# Editing a minibinder against a Paenibacillus ABM domain protein

The target is an ABM domain-containing protein from Paenibacillus.

Target sequence: MYICFVEYKIEDRYLNAYRDFMKEAKGQYSNMNIYEGTDQHGLFVELWQSESGEGAQQIKEERCSEHSSFAAVGEWISGGASKLHAWVFKPF

Starting minibinder: SKERAEALYEEAIELARELAKAEGKDPLFRTLGKILIKMLEEYDPDSEDYEEFLEDQVEIARRALKRYREKLAQQ

Modelled complex:
């Protein structure tokens, strides 16, 4: 199982709105789990799953693209959308 | 200024209301519209960052509507 790992920090003033948005968004994607940081306030991590490296790479590209449904809320990311980071991991 | 803030608010809320009526396979446009309306109604207009807050929501709503309309045109 390959993983696309995505991380970003949400500005405090947008946290409640972002949580509401992601509660709806996560219900649309059975292959994604989202987590809030317990030590870093406002940090979010998304773990996307794919059976192939190519599939995980496509997820990364779509998640980082301006065409993503998530791209619209990029203004809520601390430091702007460019501070979203993503990586693909292969199974060990 | 208060005049600029009023103009930004009217643009943001108008765009958010249009998003909240969005239809189609991707419900996130409609969800975003509803969230933006709630934020605009609840945000403290006396906050020091009020104009910046409004500018952010206008930009978000404009980008989301553009994407929504592009997806409709693909049908």

Every structure and outcome here is a computer prediction, with no binding measured.

## Helix 2 and the Arg13 corner

Is the effect of p.Leu28Phe with p.Arg67Ala on affinity positive, negative or null? Null, by prediction, so the starting design remains the baseline, the one each variant is built on and compared with. The binder's Leu28 lies against the target's Phe21, Glu24, Ala25 and Ser69. Phenylalanine trades Glu24 and Ala25 for Phe70, while Ala67 gives up arginine's hydrogen bond to the backbone of the target's His67. Gains and losses may cancel.

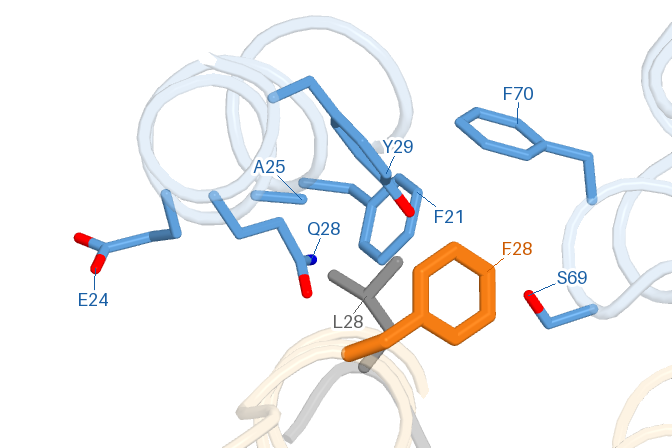
The p.Leu28Phe edit near Phe21, Ala25 and Phe70, with the old side chain gray, the new one orange and target residues blue. In every panel, a dashed line is a polar contact in that particular model; the discussion ignores those that don't recur across predictions.

What do p.Tyr43Trp and p.Phe53Val do to affinity? They raise it in the prediction, and this variant becomes the baseline. In a binder loop, Tyr43 only grazes the target's Arg13, whereas tryptophan rests on both Arg13 and Tyr14. On helix 3, valine keeps phenylalanine's contact with Tyr14 and adds Arg13. The pair may fit this corner more snugly, though neither edit can claim the credit alone.

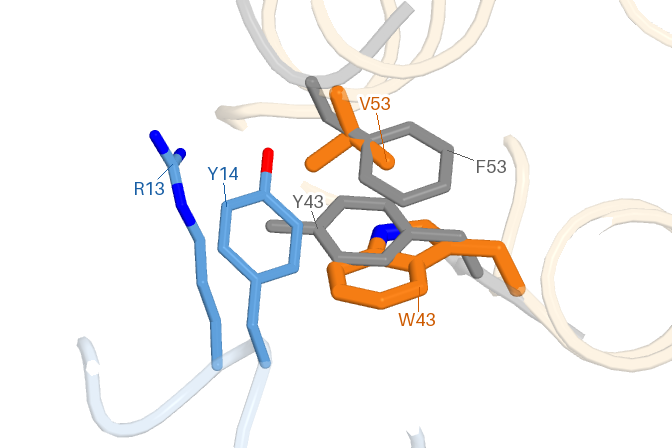
The p.Phe53Val and p.Tyr43Trp edits beside the target's Arg13 and Tyr14.

## The Phe21 patch and its borders

Does binding get better or worse with p.Pro27Lys, p.Ile35Met, p.Arg63Ile and p.Glu70Leu? Worse, the prediction says, and the baseline stays. Lys27 adds a backbone hydrogen bond to the target's Gln28, and Leu70, like the glutamate, just brushes His67. But Met35 loses isoleucine's contact with the target's Ala17, and Ile63 swaps a salt bridge to Glu75 for packing on Ala72. Either loss could matter.

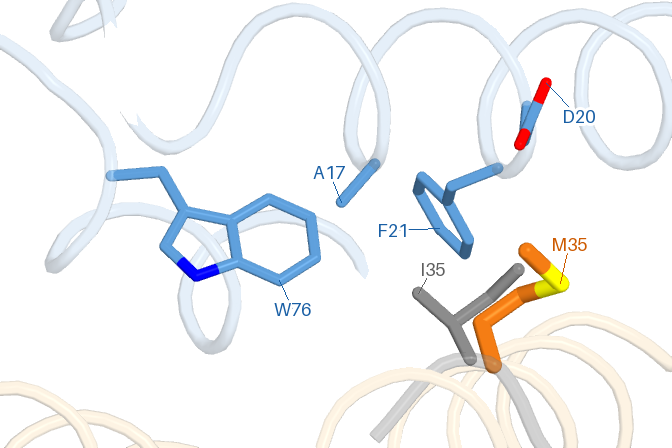
The p.Ile35Met edit near the target's Ala17, Asp20 and Phe21.

Do p.Leu28Glu, p.Ile35Glu, p.Arg63Met and p.Lys71Met favour binding or disfavour it? They strongly disfavour it in the model, which finds no reliable docking arrangement. The binder's Leu28 and Ile35 both cover the target's Phe21, and burying charged glutamates there is probably costly, especially near the target's Asp20 and Glu24. Met63 also cannot form a salt bridge, while the binder's Lys71 had little contact to lose.

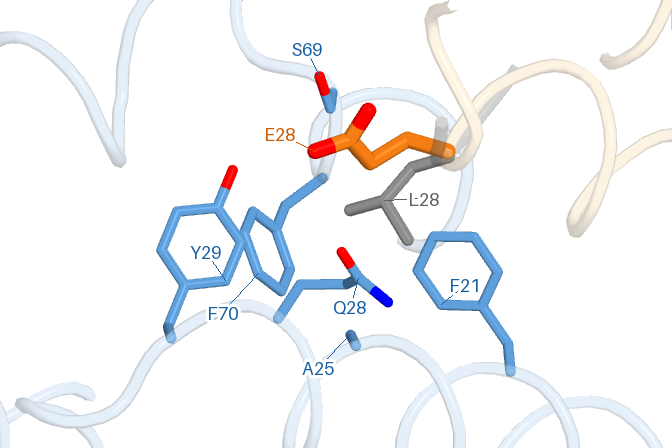
The p.Leu28Glu edit, laid onto the baseline's pose, near the target's Phe21 and Ala25.

Is p.Ile35Val with p.Arg67Lys an upgrade? More of a predicted sidegrade, so neither is kept. Valine, branched like isoleucine, still touches the target's Ala17, Asp20 and Phe21. Lysine preserves arginine's hydrogen bond to the backbone of the target's Glu66 and leans on His67 instead of Ala71. Similar chemistry seems to do a similar job.

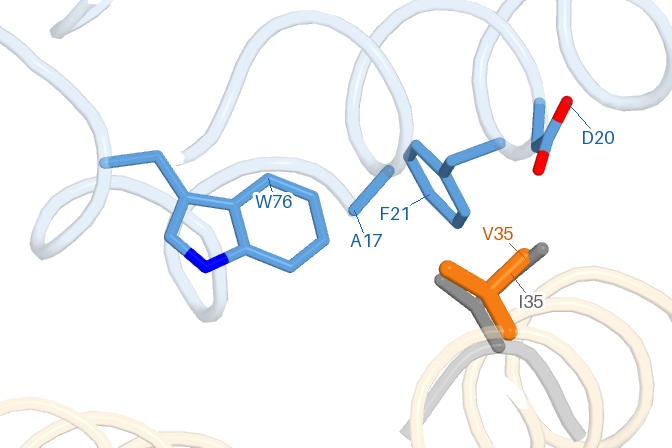
The p.Ile35Val edit beside the target's Ala17, Asp20 and Phe21.

Does a variant with p.Asp26His, p.Leu28Arg, p.Thr31Gln and p.Gln57Tyr gain or lose affinity? It is predicted to lose a great deal, and its placement becomes uncertain. In the baseline, the binder's Asp26 and Gln57 hydrogen-bond to the target's Ser69 and Tyr14, and its Thr31 rests on Glu24. All are replaced, and the binder's position 28 again brings a charge to a greasy patch, a plausible but unisolated cause.

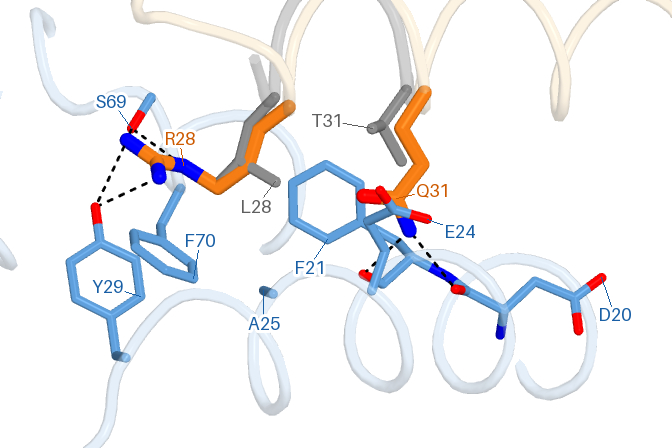
The p.Leu28Arg and p.Thr31Gln edits near the target's Phe21, Glu24 and Ala25.

## Around Tyr14 and Trp76

Is the effect of p.Met39Arg with p.Arg63Met positive, negative or null? Strongly negative, by prediction, with no convincing complex. The binder's Met39 sits against the target's Tyr14 and Trp76. Arginine would put a charge among those rings, close to the target's positive Arg13, just as the binder's position 63 loses its pairing with Glu75.

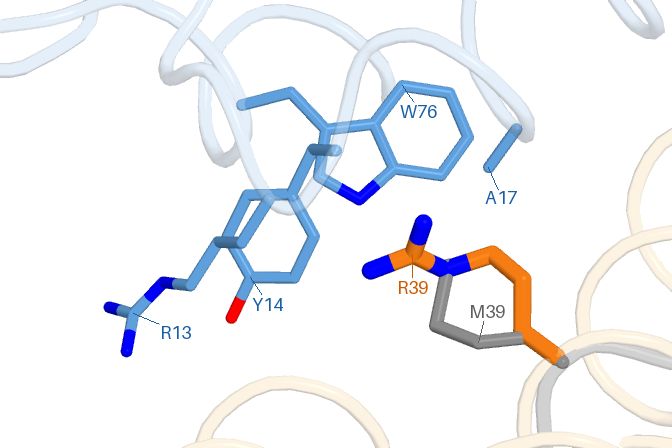
The p.Met39Arg edit, laid onto the baseline's pose, near the target's Arg13, Tyr14 and Trp76.

What do p.Thr31Tyr, p.Trp43Tyr, p.Val53Asp and p.Arg67Lys do to affinity? They sharply lower the expected affinity, and the binder finds no settled position. Tyrosine may be too bulky where threonine meets the target's Glu24, and the edits at 43 and 53 change both side chains lying against the target's Arg13 and Tyr14. Lys67 was tolerated earlier, so it is a weaker suspect.

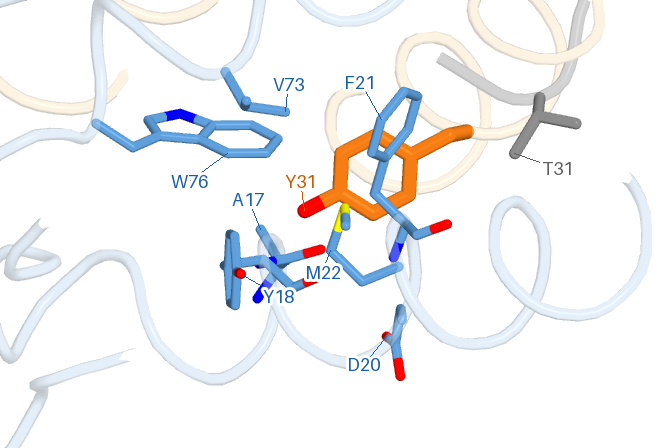
The p.Thr31Tyr edit, laid onto the baseline's pose, near the target's Asp20, Phe21 and Trp76.

## The rims at His67 and Gln28

Does binding get better or worse with p.Trp43Tyr and p.Glu70Ala? Better, according to the model, and this is the new baseline. The restored Tyr43 gives up packing on the target's Arg13 and Tyr14, so tryptophan appears dispensable. On helix 3, Ala70 settles against the target's His67, which glutamate hardly reached, and the binder's Arg67 gains a salt bridge to Glu75. Removing an acid near the target's Glu66 and Glu75 may help.

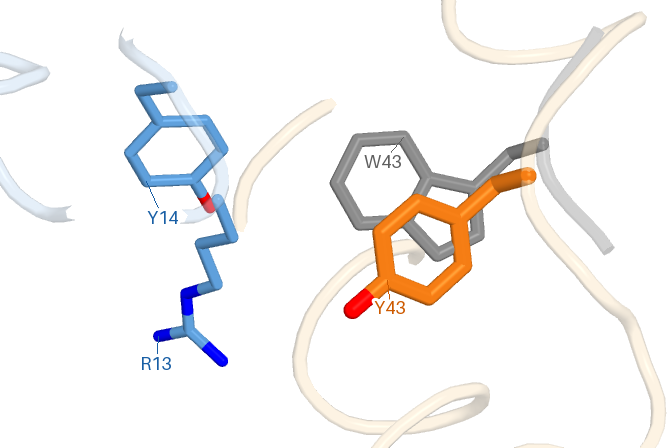
The p.Trp43Tyr edit beside the target's Arg13 and Tyr14.

Do p.Pro27Lys, p.Ser47Ala, p.Glu59Ile and p.Ala64Gly favour binding or disfavour it? They favour it in the prediction, and all four enter the baseline. Pro27 merely leans on the target's Gln28, whereas Lys27 makes a backbone hydrogen bond to it, perhaps using the amide hydrogen proline lacks. The binder's Asp26 now bonds to Gln28 too. The other edited positions make no lasting target contact before or after, so contacts cannot explain their share.

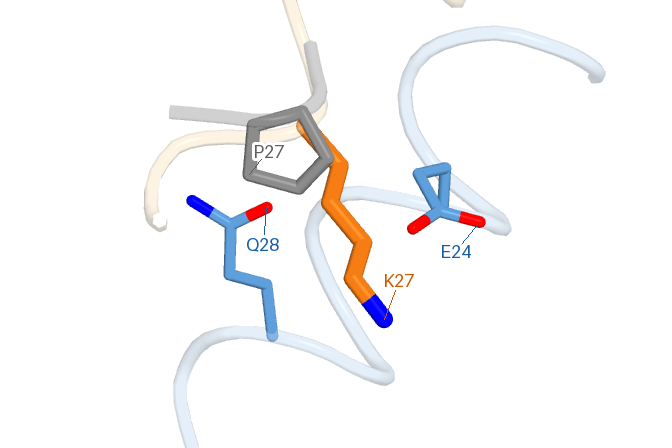
The p.Pro27Lys edit near the target's Glu24 and Gln28.

Is p.Ile35Val with p.Arg63Ser an upgrade? No, a predicted downgrade. Val35 keeps isoleucine's contacts and adds the target's Trp76, but Ser63 cannot reach Glu75, and the binder's Arg67 loses its salt bridge there as well. Since valine was tolerated on an earlier baseline, losing Arg63 is the likelier cause.

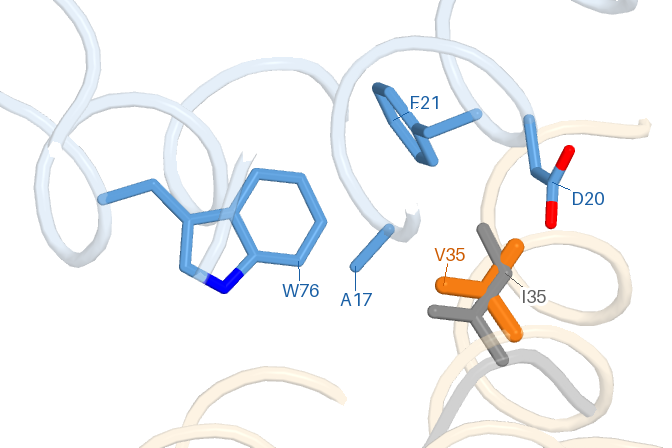
The p.Ile35Val edit near the target's Ala17, Phe21 and Trp76.

## The start of helix 2 and its neighbours

Does a variant with p.Asp26Glu and p.Glu52Gln gain or lose affinity? It loses heavily in the prediction. The binder's Asp26 hydrogen-bonds to the target's Gln28 and Ser69, and the longer glutamate bonds to neither, suggesting that reach matters as well as charge. Neutral Gln52 drops the salt bridge to the target's Arg13, and the binder's Asp56 loses its own.

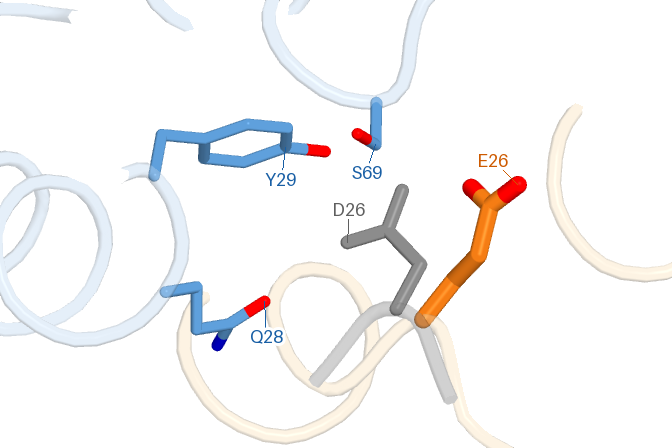
The p.Asp26Glu edit beside the target's Gln28 and Ser69.

Is the effect of p.Lys27Arg with p.Glu52Asp positive, negative or null? Null, as computed, so the baseline stands. Arg27 retains the backbone bond to the target's Gln28 and adds a salt bridge to Glu24, while the shorter Asp52 loses its bridge to Arg13. This may be an even trade, or these exposed pairs may count for little.

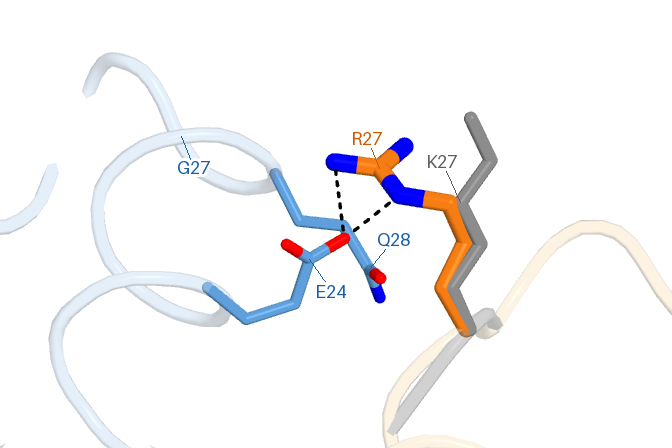
The p.Lys27Arg edit near the target's Glu24 and Gln28.

What do p.Asp26His and p.Lys27Asn do to affinity? They lower the predicted affinity greatly. His26 makes a backbone hydrogen bond with the target's Tyr29 but abandons Gln28 and Ser69, and Asn27 loses the backbone bond to Gln28. Asparagine has an amide hydrogen too, so the local geometry has probably shifted.

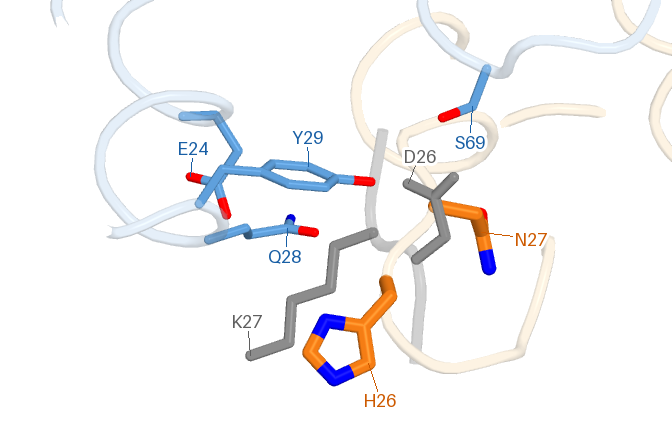
The p.Asp26His and p.Lys27Asn edits near the target's Gln28, Tyr29 and Ser69.

Does binding get better or worse with p.Leu32Pro and p.Val53Phe? Much worse, by prediction. Leu32 touches the target's Phe21, Ala72 and Trp76, while proline misses Trp76 and probably distorts helix 2, consistent with the binder's Asp26 and Lys27 letting go of Gln28. Phe53 only skims the target's Arg13, where valine sat firmly.

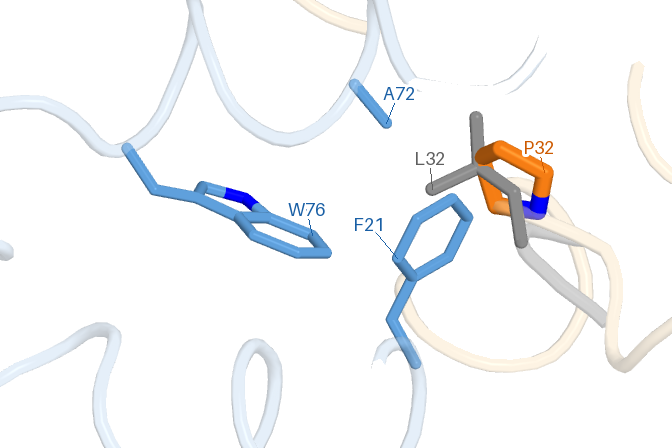
The p.Leu32Pro edit near the target's Phe21, Ala72 and Trp76.

Do p.Glu23Pro, p.Lys25Arg, p.Thr31Ser and p.Leu72Ala favour binding or disfavour it? They strongly disfavour it in the model, though the contacts say little about why. Ser31 still meets the target's Glu24, Arg25 loses only a faint touch on Gln28, and the binder's positions 23 and 72 stay clear of the target. The binder's own fold may suffer.

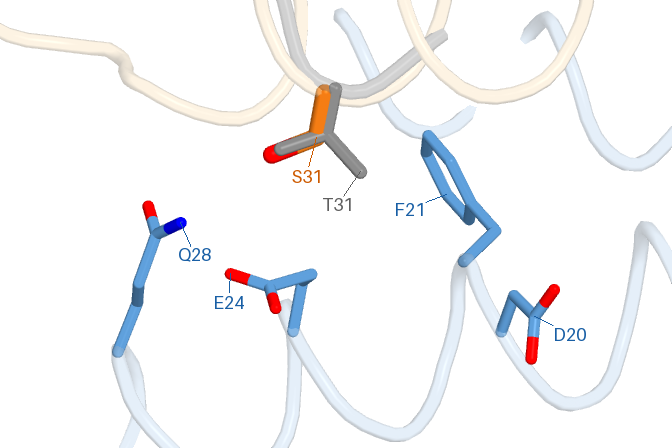
The p.Thr31Ser edit near the target's Phe21 and Glu24.

## Facing Arg13 and Ala17

Is p.Glu52Lys with p.Val53Asp an upgrade? The prediction calls it a sidegrade, and it is not kept. Lys52 leaves the target's Arg13, and Asp53 replaces valine's packing with a salt bridge to it, although the binder's Asp49 loses its own. Arg13 seems to accept acidic partners from different positions.

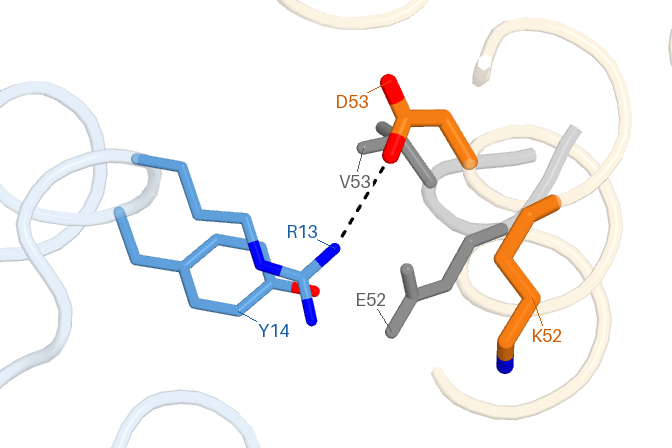
The p.Val53Asp and p.Glu52Lys edits beside the target's Arg13 and Tyr14.

Does a variant with p.Ile35Leu and p.Val53Thr gain or lose affinity? It loses predicted affinity, leaving the baseline in place. Leu35, like methionine earlier, misses the target's Ala17. Thr53 scarcely meets the target's Arg13, and the binder's Asp49 and Glu52 lose their salt bridges to it. Either site could be responsible.

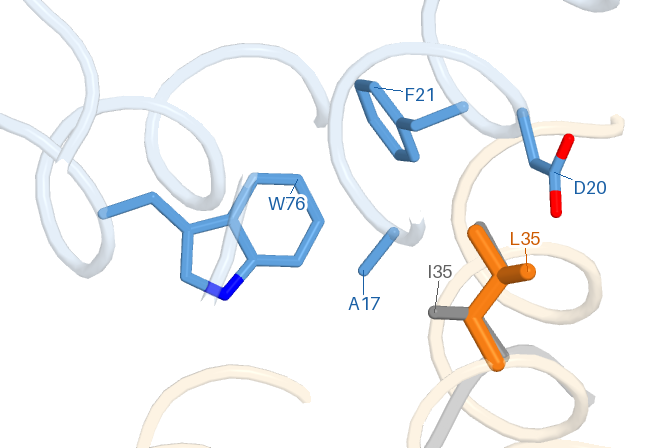
The p.Ile35Leu edit beside the target's Ala17, Asp20 and Phe21.

## What this target wants

The best design carries p.Pro27Lys, p.Ser47Ala, p.Phe53Val, p.Glu59Ile, p.Ala64Gly and p.Glu70Ala. Its predicted binding is far better than the starting design's, with a confidently modelled interface.

Final minibinder: SKERAEALYEEAIELARELAKAEGKDKLFRTLGKILIKMLEEYDPDAEDYEEVLEDQVIIARRGLKRYRAKLAQQ

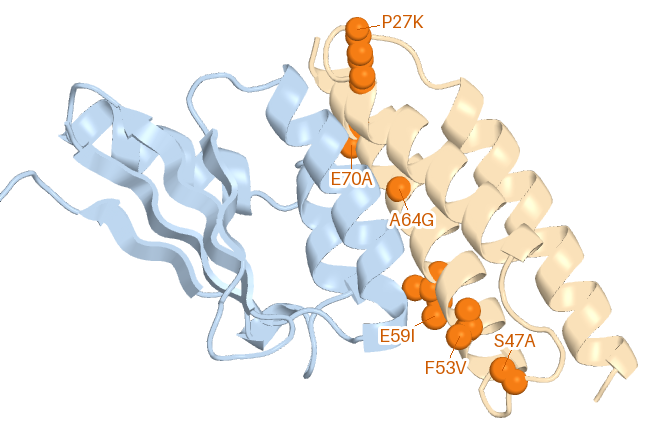
The final complex, with the target pale blue, the binder pale orange and side chains that differ from the start as orange spheres.

The predictions favour a hydrophobic face on binder helix 2, with Leu28, Leu32, Ile35 and Met39 covering the target's Phe21, Trp76, Ala17 and Tyr14. At binder position 35, isoleucine or valine reaches Ala17 where leucine and methionine do not.

Around that face, they favour matched polar partners. The binder's short Asp26 and the backbone of its Lys27 hold the target's Gln28, with Asp26 also bonding to Ser69. The binder's Asp49, Glu52 and Asp56 surround the target's Arg13, with compact Val53 alongside, though these acids allow some rearrangement. The binder's Arg63, helped by Arg67, pairs with the target's Glu75, and its small Ala70 fits against His67.

The predictions argue against charges on the hydrophobic face, proline in the middle of helix 2, and replacing the binder's Asp26, Thr31 or Arg63. Every variant combined edits, so each of these preferences remains an inference.